Nanobody Variants Against UPF0225 Protein BJP39_16495

Target, UPF0225 protein BJP39_16495: MRADGPCPCGLPTAYAACCGRFHAGTEAAPTPELLMRSRYSAFVVRDEPYLLRTWAAATRPDGVDFDPELHWTGLEILAASDGTLFHTTGTVMFTAHYTRAGTPGALREHSRFEKTDGRWVYVDGSFD

Starting nanobody, numbered sequentially along the chain: EVQLVESGGGLVQAGGSLRLSCVASGITVRYSFLAWYRQPPGNERDWVATIISGIPSYADSVKGRFTVSRDNAKNTLYLQMNSLEPEDTATYYCWDKFNDIWGQGTLVTVSS

Predicted structure:
């Protein structure tokens, strides 16, 4: 991933100043929406360590099977909880666009997040 | 040609367990976007569980009771169903989202 290239998450900021700061470990994502955006970008760049360390322990998989023919092509946030300082749970609803072996498609997920030890982590999601 | 074949359904008393299988051909289960759906008698198909990239997800109604898993060597998707309730009575289908292909279904009946 090019540090000065656009962030995959769709925010109008260079990767290094956007999701790259979370991937590098210099900052933790401060809200459920930003965590979800950073995890989407991690799927794009296939950053398994970031995905696993931002996963709630109770639901964390052993690993992630990145399909070499699956390419994420866009992210659309449909709804997100506010993620205020007093909230310890949050949700994000999004559509992720992809091509799979050249065929376009999309998925919609309702993702749940929790704050553990001062940091947001992904718990699980539901699909349409 | 993609084909999905479900098996393992049957009659079971409430509190019992069943394991459903979905044997796939024409796709590689490891890299597929696979889901279990169920259709109760006279109702629409409801989402039960999904597995993508090795990551399982569950409908709230089945969390803690059902487990989706894969055997990549056998190219098979599983649904382990524990603590079955009469409300779990349905025809269970596996679905491949990438190809939009459904299996023929396997009937699960849970008696009280």
């Amino acid at each position: 991933m090019r540090a000065d290239g656009p962030c995959p998450c769709g925010l109008p900021t260079a990767y290094a100043a956007c999701c790259g700061r979370f991937h590098a470990g210099t900052e933790a994502a401060p809200t459920p929406e930003l965590l979800m955006r950073s995890r989407y970008s991690a799927f794009v760049v296939r950053d398994e360590p970031y995905l696993l360390r931002t996963w709630a322990a109770a639901t964390r998989p052993d690993g992630v099977d990145f399909d070499p023919e699956l390419h994420w092509t866009g992210l659309e946030i449909l709804a997100a909880s506010d993620g205020t300082l007093f909230h310890t749970t949050g949700t994000v609803m999004f559509t992720a666009h992809y091509t799979r072996a050249g065929t376009p498609g999309a998925l919609r997920e309702h993702s749940r997040f929790e704050k553990t030890d001062g940091r947001w982590v992904y718990v699980d999601g539901s699909f349409d | 040609e993609v084909q999905l074949v479900e098996s393992g359904g049957g009659l079971v008393q409430a509190g019992g367990s069943l394991r459903l299988s979905c044997v796939a051909s024409g796709i590689t289960v490891r890299y597929s976007f696979l889901a279990w759906y169920r259709q109760p008698p006279g109702n629409e198909r409801d989402w039960v569980a999904t597995i993508i990239s090795g990551i399982p997800s569950y409908a709230d109604s089945v969390k803690g009771r059902f487990t989706v898993s894969r055997d990549n060597a056998k190219n098979t998707l599983y649904l382990q169903m524990n603590s079955l309730e009469p409300e779990d009575t349905a025809t269970y289908y596996c679905w491949d989202k990438f190809n939009d292909i459904w299996g023929q279904g396997t009937l699960v009946t849970v008696s009280s």

Every structure here is a computer model, and every binding outcome is a prediction rather than a measurement.

1. Problem: Which direction does predicted affinity move when the starting nanobody, the first incumbent, receives F33->M + S53->L? Solution: Nowhere; it stays about level. In CDR1, M33 trades the ring's contacts with target L107 and F127 for one with L70. In CDR2, L53 keeps the backbone-to-backbone hydrogen bond to target D65, loses serine's additional bond, and rests against target F43, V64, D65 and L70. Gains and losses may cancel, and the incumbent stays.

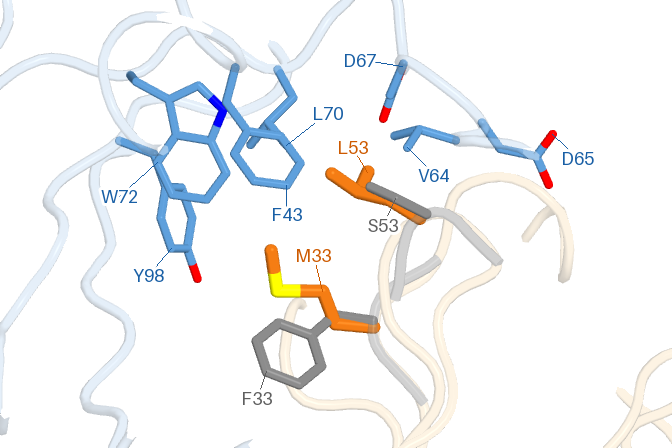
F33->M + S53->L near target F43, V64, D65 and L70, with old side chains gray, new ones orange and target residues blue. Only one of the repeated predictions is pictured each time, with dashes for its possible hydrogen bonds; the description keeps to bonds found in a majority of the models.

2. Problem: Would the Y58->W variant be expected to bind weaker than the incumbent, or stronger? Solution: Much weaker, most likely. This CDR2 tyrosine only grazes target G125, and tryptophan finds no lasting partner. Binder S57 loses contact with target F127, while binder I52 gains it and S53 settles against target D65. These small shifts do not explain so large a drop.

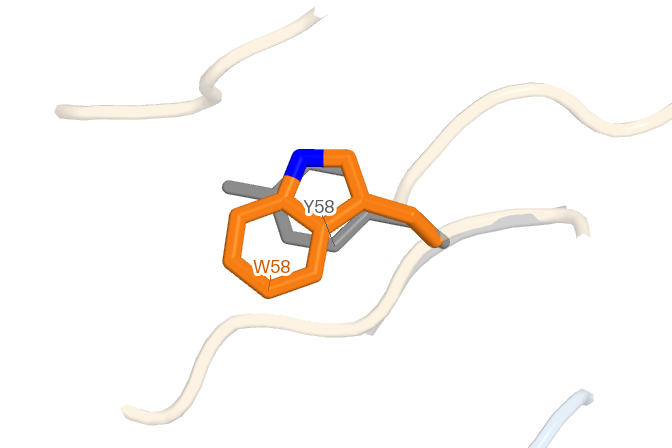
Y58->W, with no target residue close enough to be drawn.

3. Problem: Is S53->A + K97->R likely to harm binding? Solution: No, it is predicted to help, and the variant becomes the incumbent. A53 keeps the backbone bond to target D65, so serine's hydroxyl appears dispensable. In CDR3, R97 does what lysine did, bonding to the backbone of target A106 and lying against L107. Binder F33 shifts from target F127 to L70, W72 and Y98, and binder S57 loses its bond to target G125. The new hydrophobic packing may help, but neither replacement can be credited alone.

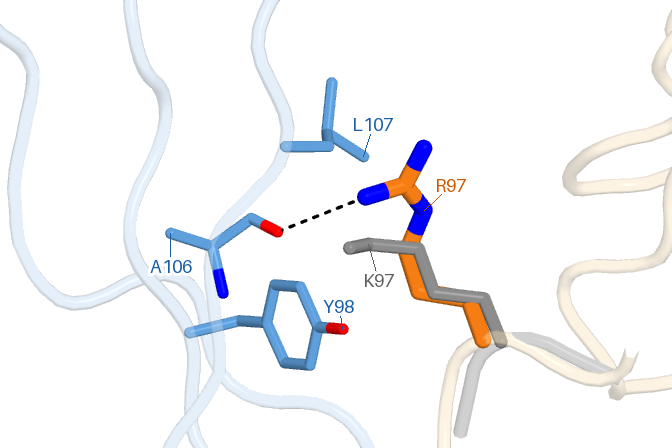
K97->R beside target Y98, A106 and L107.

4. Problem: Consider Y31->G. Does it raise, lower or preserve predicted binding? Solution: It lowers it sharply. The CDR1 tyrosine lies across target loop residues F66, D67 and P68. Glycine gives up all of this and makes only a backbone hydrogen bond to target R100, apparently a poor substitute for a broad ring.

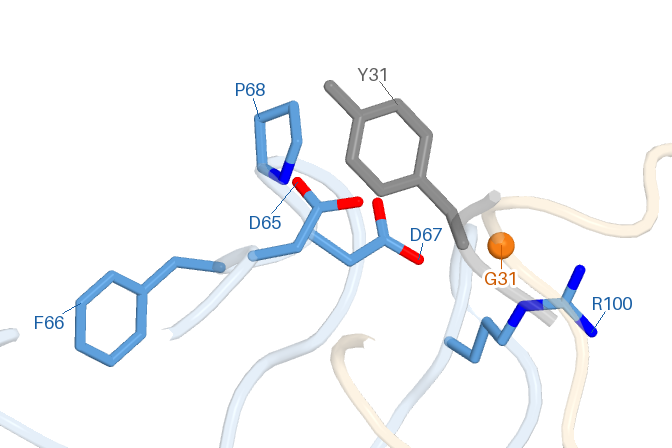
Y31->G with target F66, D67, P68 and R100.

5. Problem: Which way does computed affinity move with I52->W? Solution: Upward, and the replacement joins the incumbent. In CDR2, isoleucine touches target F127, whereas the larger indole reaches target F43, W72 and L107, probably filling this hydrophobic patch better. Binder F33 returns to target F127 from L70, W72 and Y98. Binder Y31 and R97 also gain hydrogen bonds, to target R100 and the backbone of D128 respectively.

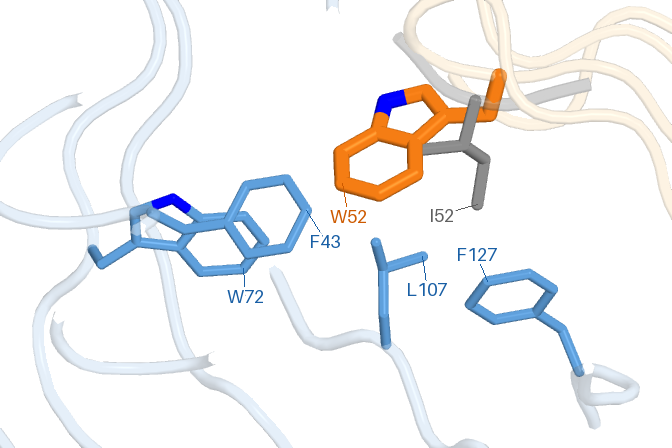
I52->W among target F43, W72, L107 and F127.

6. Problem: Would the G54->R variant bind weaker than the incumbent, or stronger? Solution: Weaker, the model suggests. This CDR2 glycine just brushes target P61, G63 and D65. Arginine forms salt bridges with target D62 and D65, but binder Y31 loses its bond to target R100 and binder W52 leaves target L107. A side chain here may disturb the surrounding fit by more than charge pairing repays.

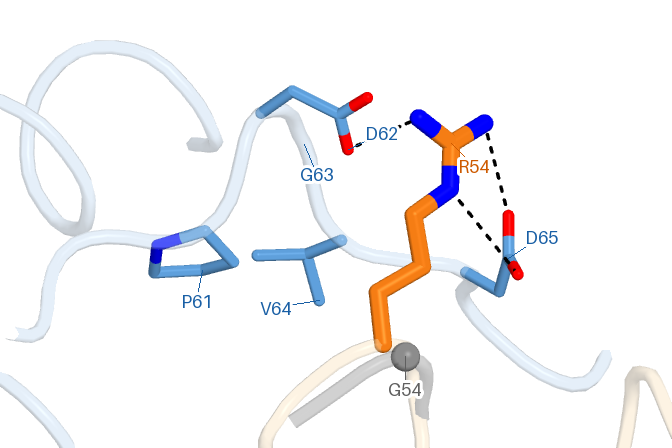
G54->R beside target P61, D62, G63 and D65.

7. Problem: Is Y31->N + F98->A likely to be harmful? Solution: Yes, predicted binding falls steeply. The variant removes the ring covering target F66, D67 and P68, along with the CDR3 ring that meets target Y98 and R100. The model finds no reliable binding arrangement, so new contacts cannot be read. Lost aromatic surface is a plausible cause, though the share of each replacement is unknown.

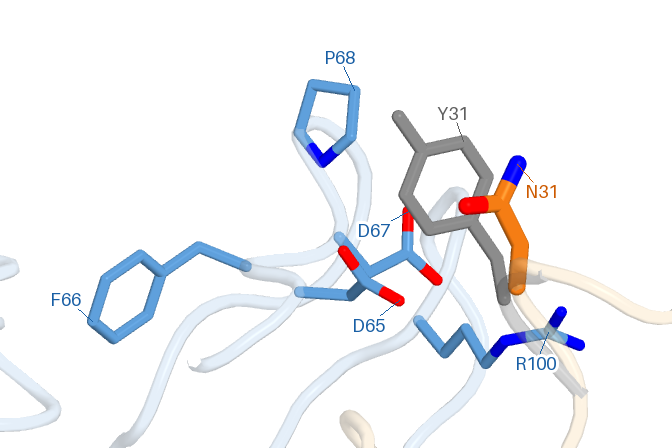
Y31->N laid onto the incumbent's pose, near target F66, D67, P68 and R100.

8. Problem: Consider R30->D. Does it raise, lower or preserve modeled binding? Solution: It lowers it greatly. The CDR1 arginine lies against target D65 and forms a salt bridge with it. Aspartate is shorter, carries the same charge as D65 and hardly reaches it. The contacts of binder Y31 with target R100 and binder W52 with target L107 also go. This spot seems to need a long, positive side chain.

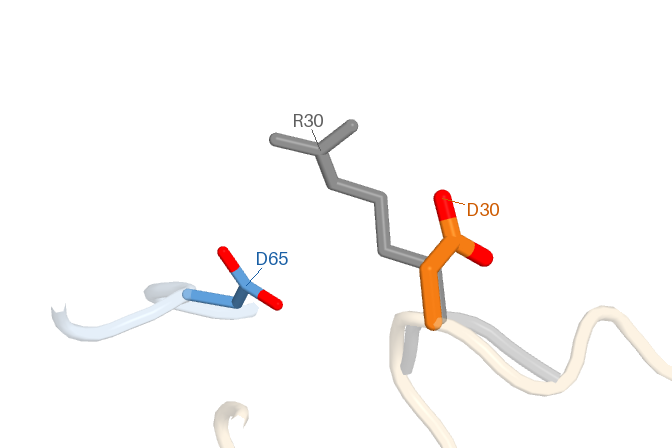
R30->D next to target D65.

9. Problem: Which direction does predicted affinity take with W52->F? Solution: Neither; it stays roughly put. Phenylalanine keeps target W72 and L107 and exchanges F43 for L70. The patch seems to accept either aromatic ring, and the incumbent retains W52.

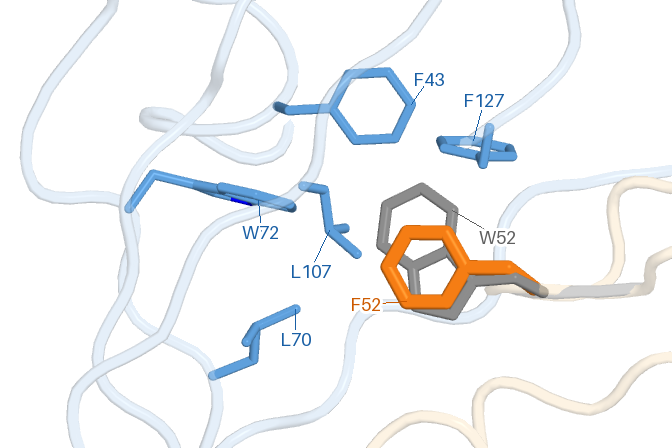
W52->F among target F43, L70, W72 and L107.

10. Problem: Would the Y31->S variant be expected to bind weaker than the incumbent, or stronger? Solution: Far weaker, most likely. Serine preserves the backbone bond to target R100 and still touches D67, but cannot reach F66 or P68. Binder W52 also slips off target L107. As with glycine, the bond is present and the ring absent, which points to the ring as the important feature.

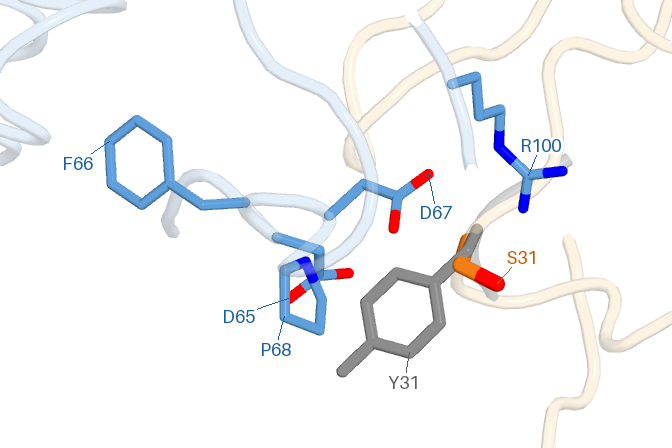
Y31->S with target F66, D67, P68 and R100.

11. Problem: Is R30->H likely to harm binding? Solution: Yes, severely, according to the prediction. The model cannot place this variant on the target with confidence. Histidine is shorter than arginine and mostly uncharged at neutral pH, so it probably cannot replace the salt bridge to target D65. Merely avoiding a negative charge seems insufficient.

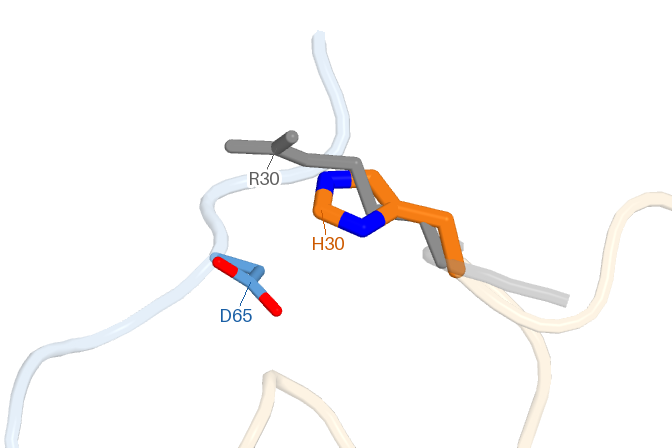
R30->H next to target D65.

12. Problem: Consider F33->Y. Does it raise, lower or preserve predicted binding? Solution: It lowers it substantially. Tyrosine meets the same target residues, L107 and F127. Binder Y31 loses its bond to target R100, and binder R97 switches from target D128 to A106. The added hydroxyl may sit badly in hydrophobic surroundings, but the contacts do not account for the size of the loss.

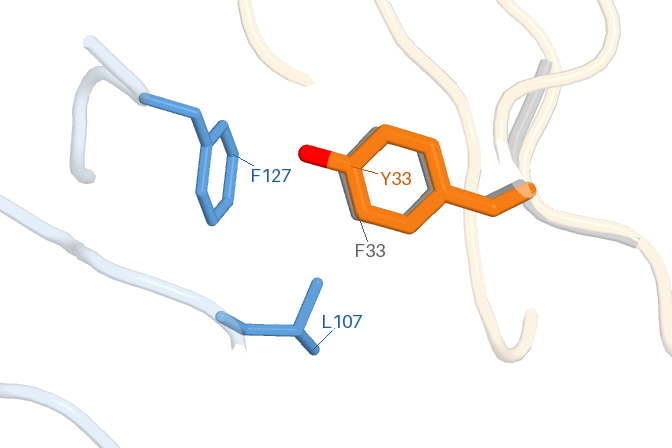
F33->Y against target L107 and F127.

13. Problem: Which way does modeled affinity move with G54->H? Solution: Steeply downward. Histidine touches target P61 and V64 and hydrogen-bonds to D65 and the backbone of G63. Elsewhere the interface shifts: binder W52 moves from target F43 to F127, binder W47 leaves target S126, and binder Y31 loses its bond to target R100. As with arginine, local gains seem to cost the wider fit.

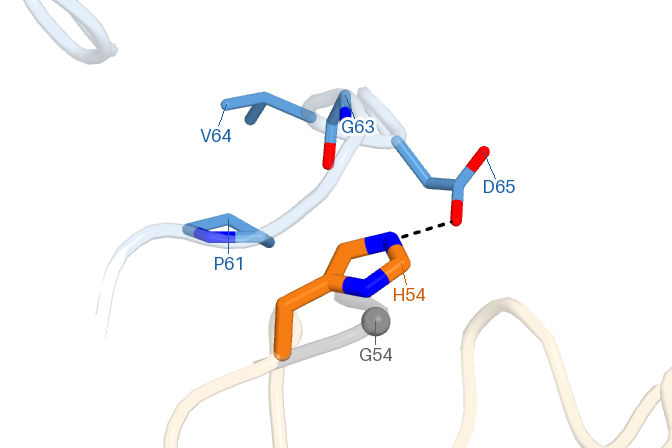
G54->H beside target P61, G63, V64 and D65.

14. Problem: Would the Y31->D variant bind weaker than the incumbent, or stronger? Solution: Much weaker, by prediction, and no dependable complex emerges. Aspartate removes the ring from target F66, D67 and P68 and would bring negative charge near target D65 and D67. Repulsion may contribute, but uncharged glycine and serine fare badly too, so the missing ring is the likelier common cause.

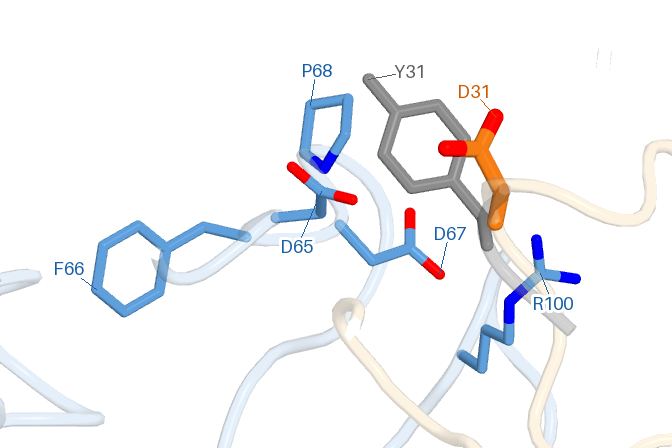
Y31->D near target D65, F66, D67 and P68.

15. Problem: Is G54->N + R97->I likely to be harmful? Solution: Yes, a large loss is predicted. N54 bonds to the backbone of target G63 and touches D65. I97 has no stable partner, giving up arginine's contacts with target L107 and D128. Binder Y31 and W52 again lose target R100 and L107 respectively. Either replacement could be responsible, although the result fits the others at binder position 54.

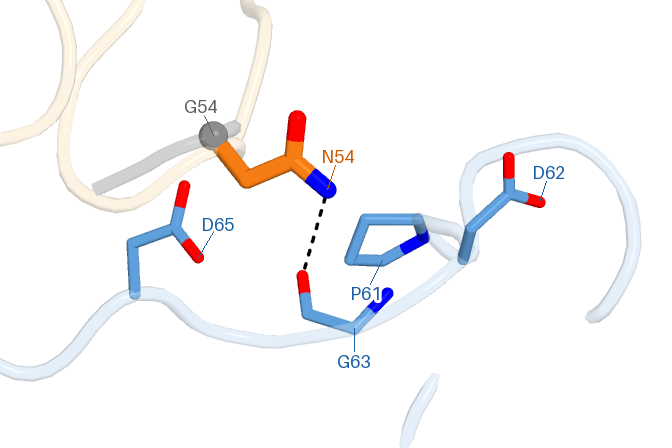
G54->N beside target P61, D62, G63 and D65.

16. Problem: Consider S57->Y. Does it raise, lower or preserve predicted binding? Solution: It raises it, and the variant becomes the incumbent. The CDR2 serine only skims target G125, while tyrosine lies against both G125 and F127. Glycine leaves the target strand exposed, which probably lets a flat ring settle there next to the phenylalanine.

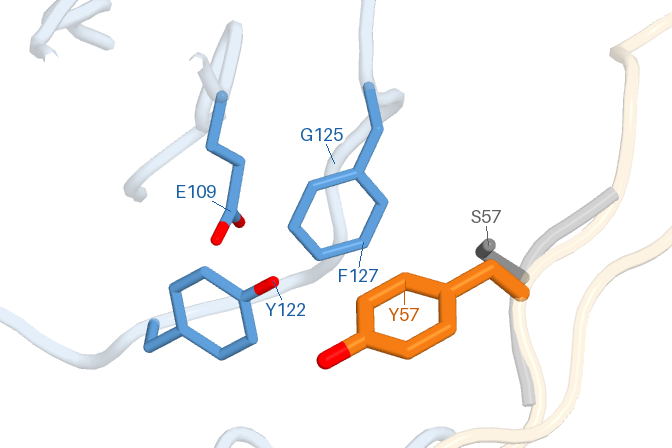
S57->Y near target E109, Y122, G125 and F127.

The best design overall carries I52->W + S53->A + S57->Y + K97->R. It has a confidently modeled interface and is predicted to bind far better than the starting nanobody.

Final sequence: EVQLVESGGGLVQAGGSLRLSCVASGITVRYSFLAWYRQPPGNERDWVATIWAGIPYYADSVKGRFTVSRDNAKNTLYLQMNSLEPEDTATYYCWDRFNDIWGQGTLVTVSS

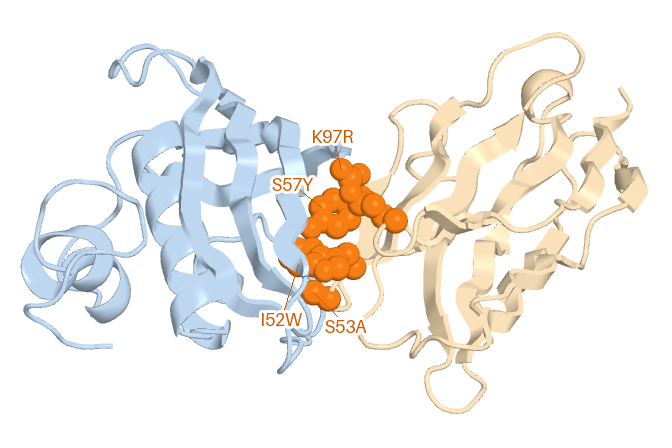
The final complex, with the target pale blue, the binder pale orange and the side chains that differ from the start as orange spheres.

The predictions favor a binder that covers this target's hydrophobic surface with aromatic rings. That means tyrosine at binder position 31 over target F66, D67 and P68, phenylalanine at 33 against target L107 and F127, tryptophan or phenylalanine at 52 by target W72 and L107, and tyrosine at 57 over target G125 and F127. Binder F98 adds a ring against target Y98 and R100, though it is never tested alone.

Around target D65, the models favor arginine at binder position 30, alongside a salt bridge from framework R70 and a backbone bond from position 53, where alanine suffices. A long, basic side chain at binder position 97 appears to suit target L107 and the nearby backbone.

The predictions argue against small or acidic residues at binder position 31, aspartate or histidine at 30, tyrosine at 33 and tryptophan at 58. They also favor keeping glycine at 54, where every variant tried adds contacts yet is predicted to bind less well.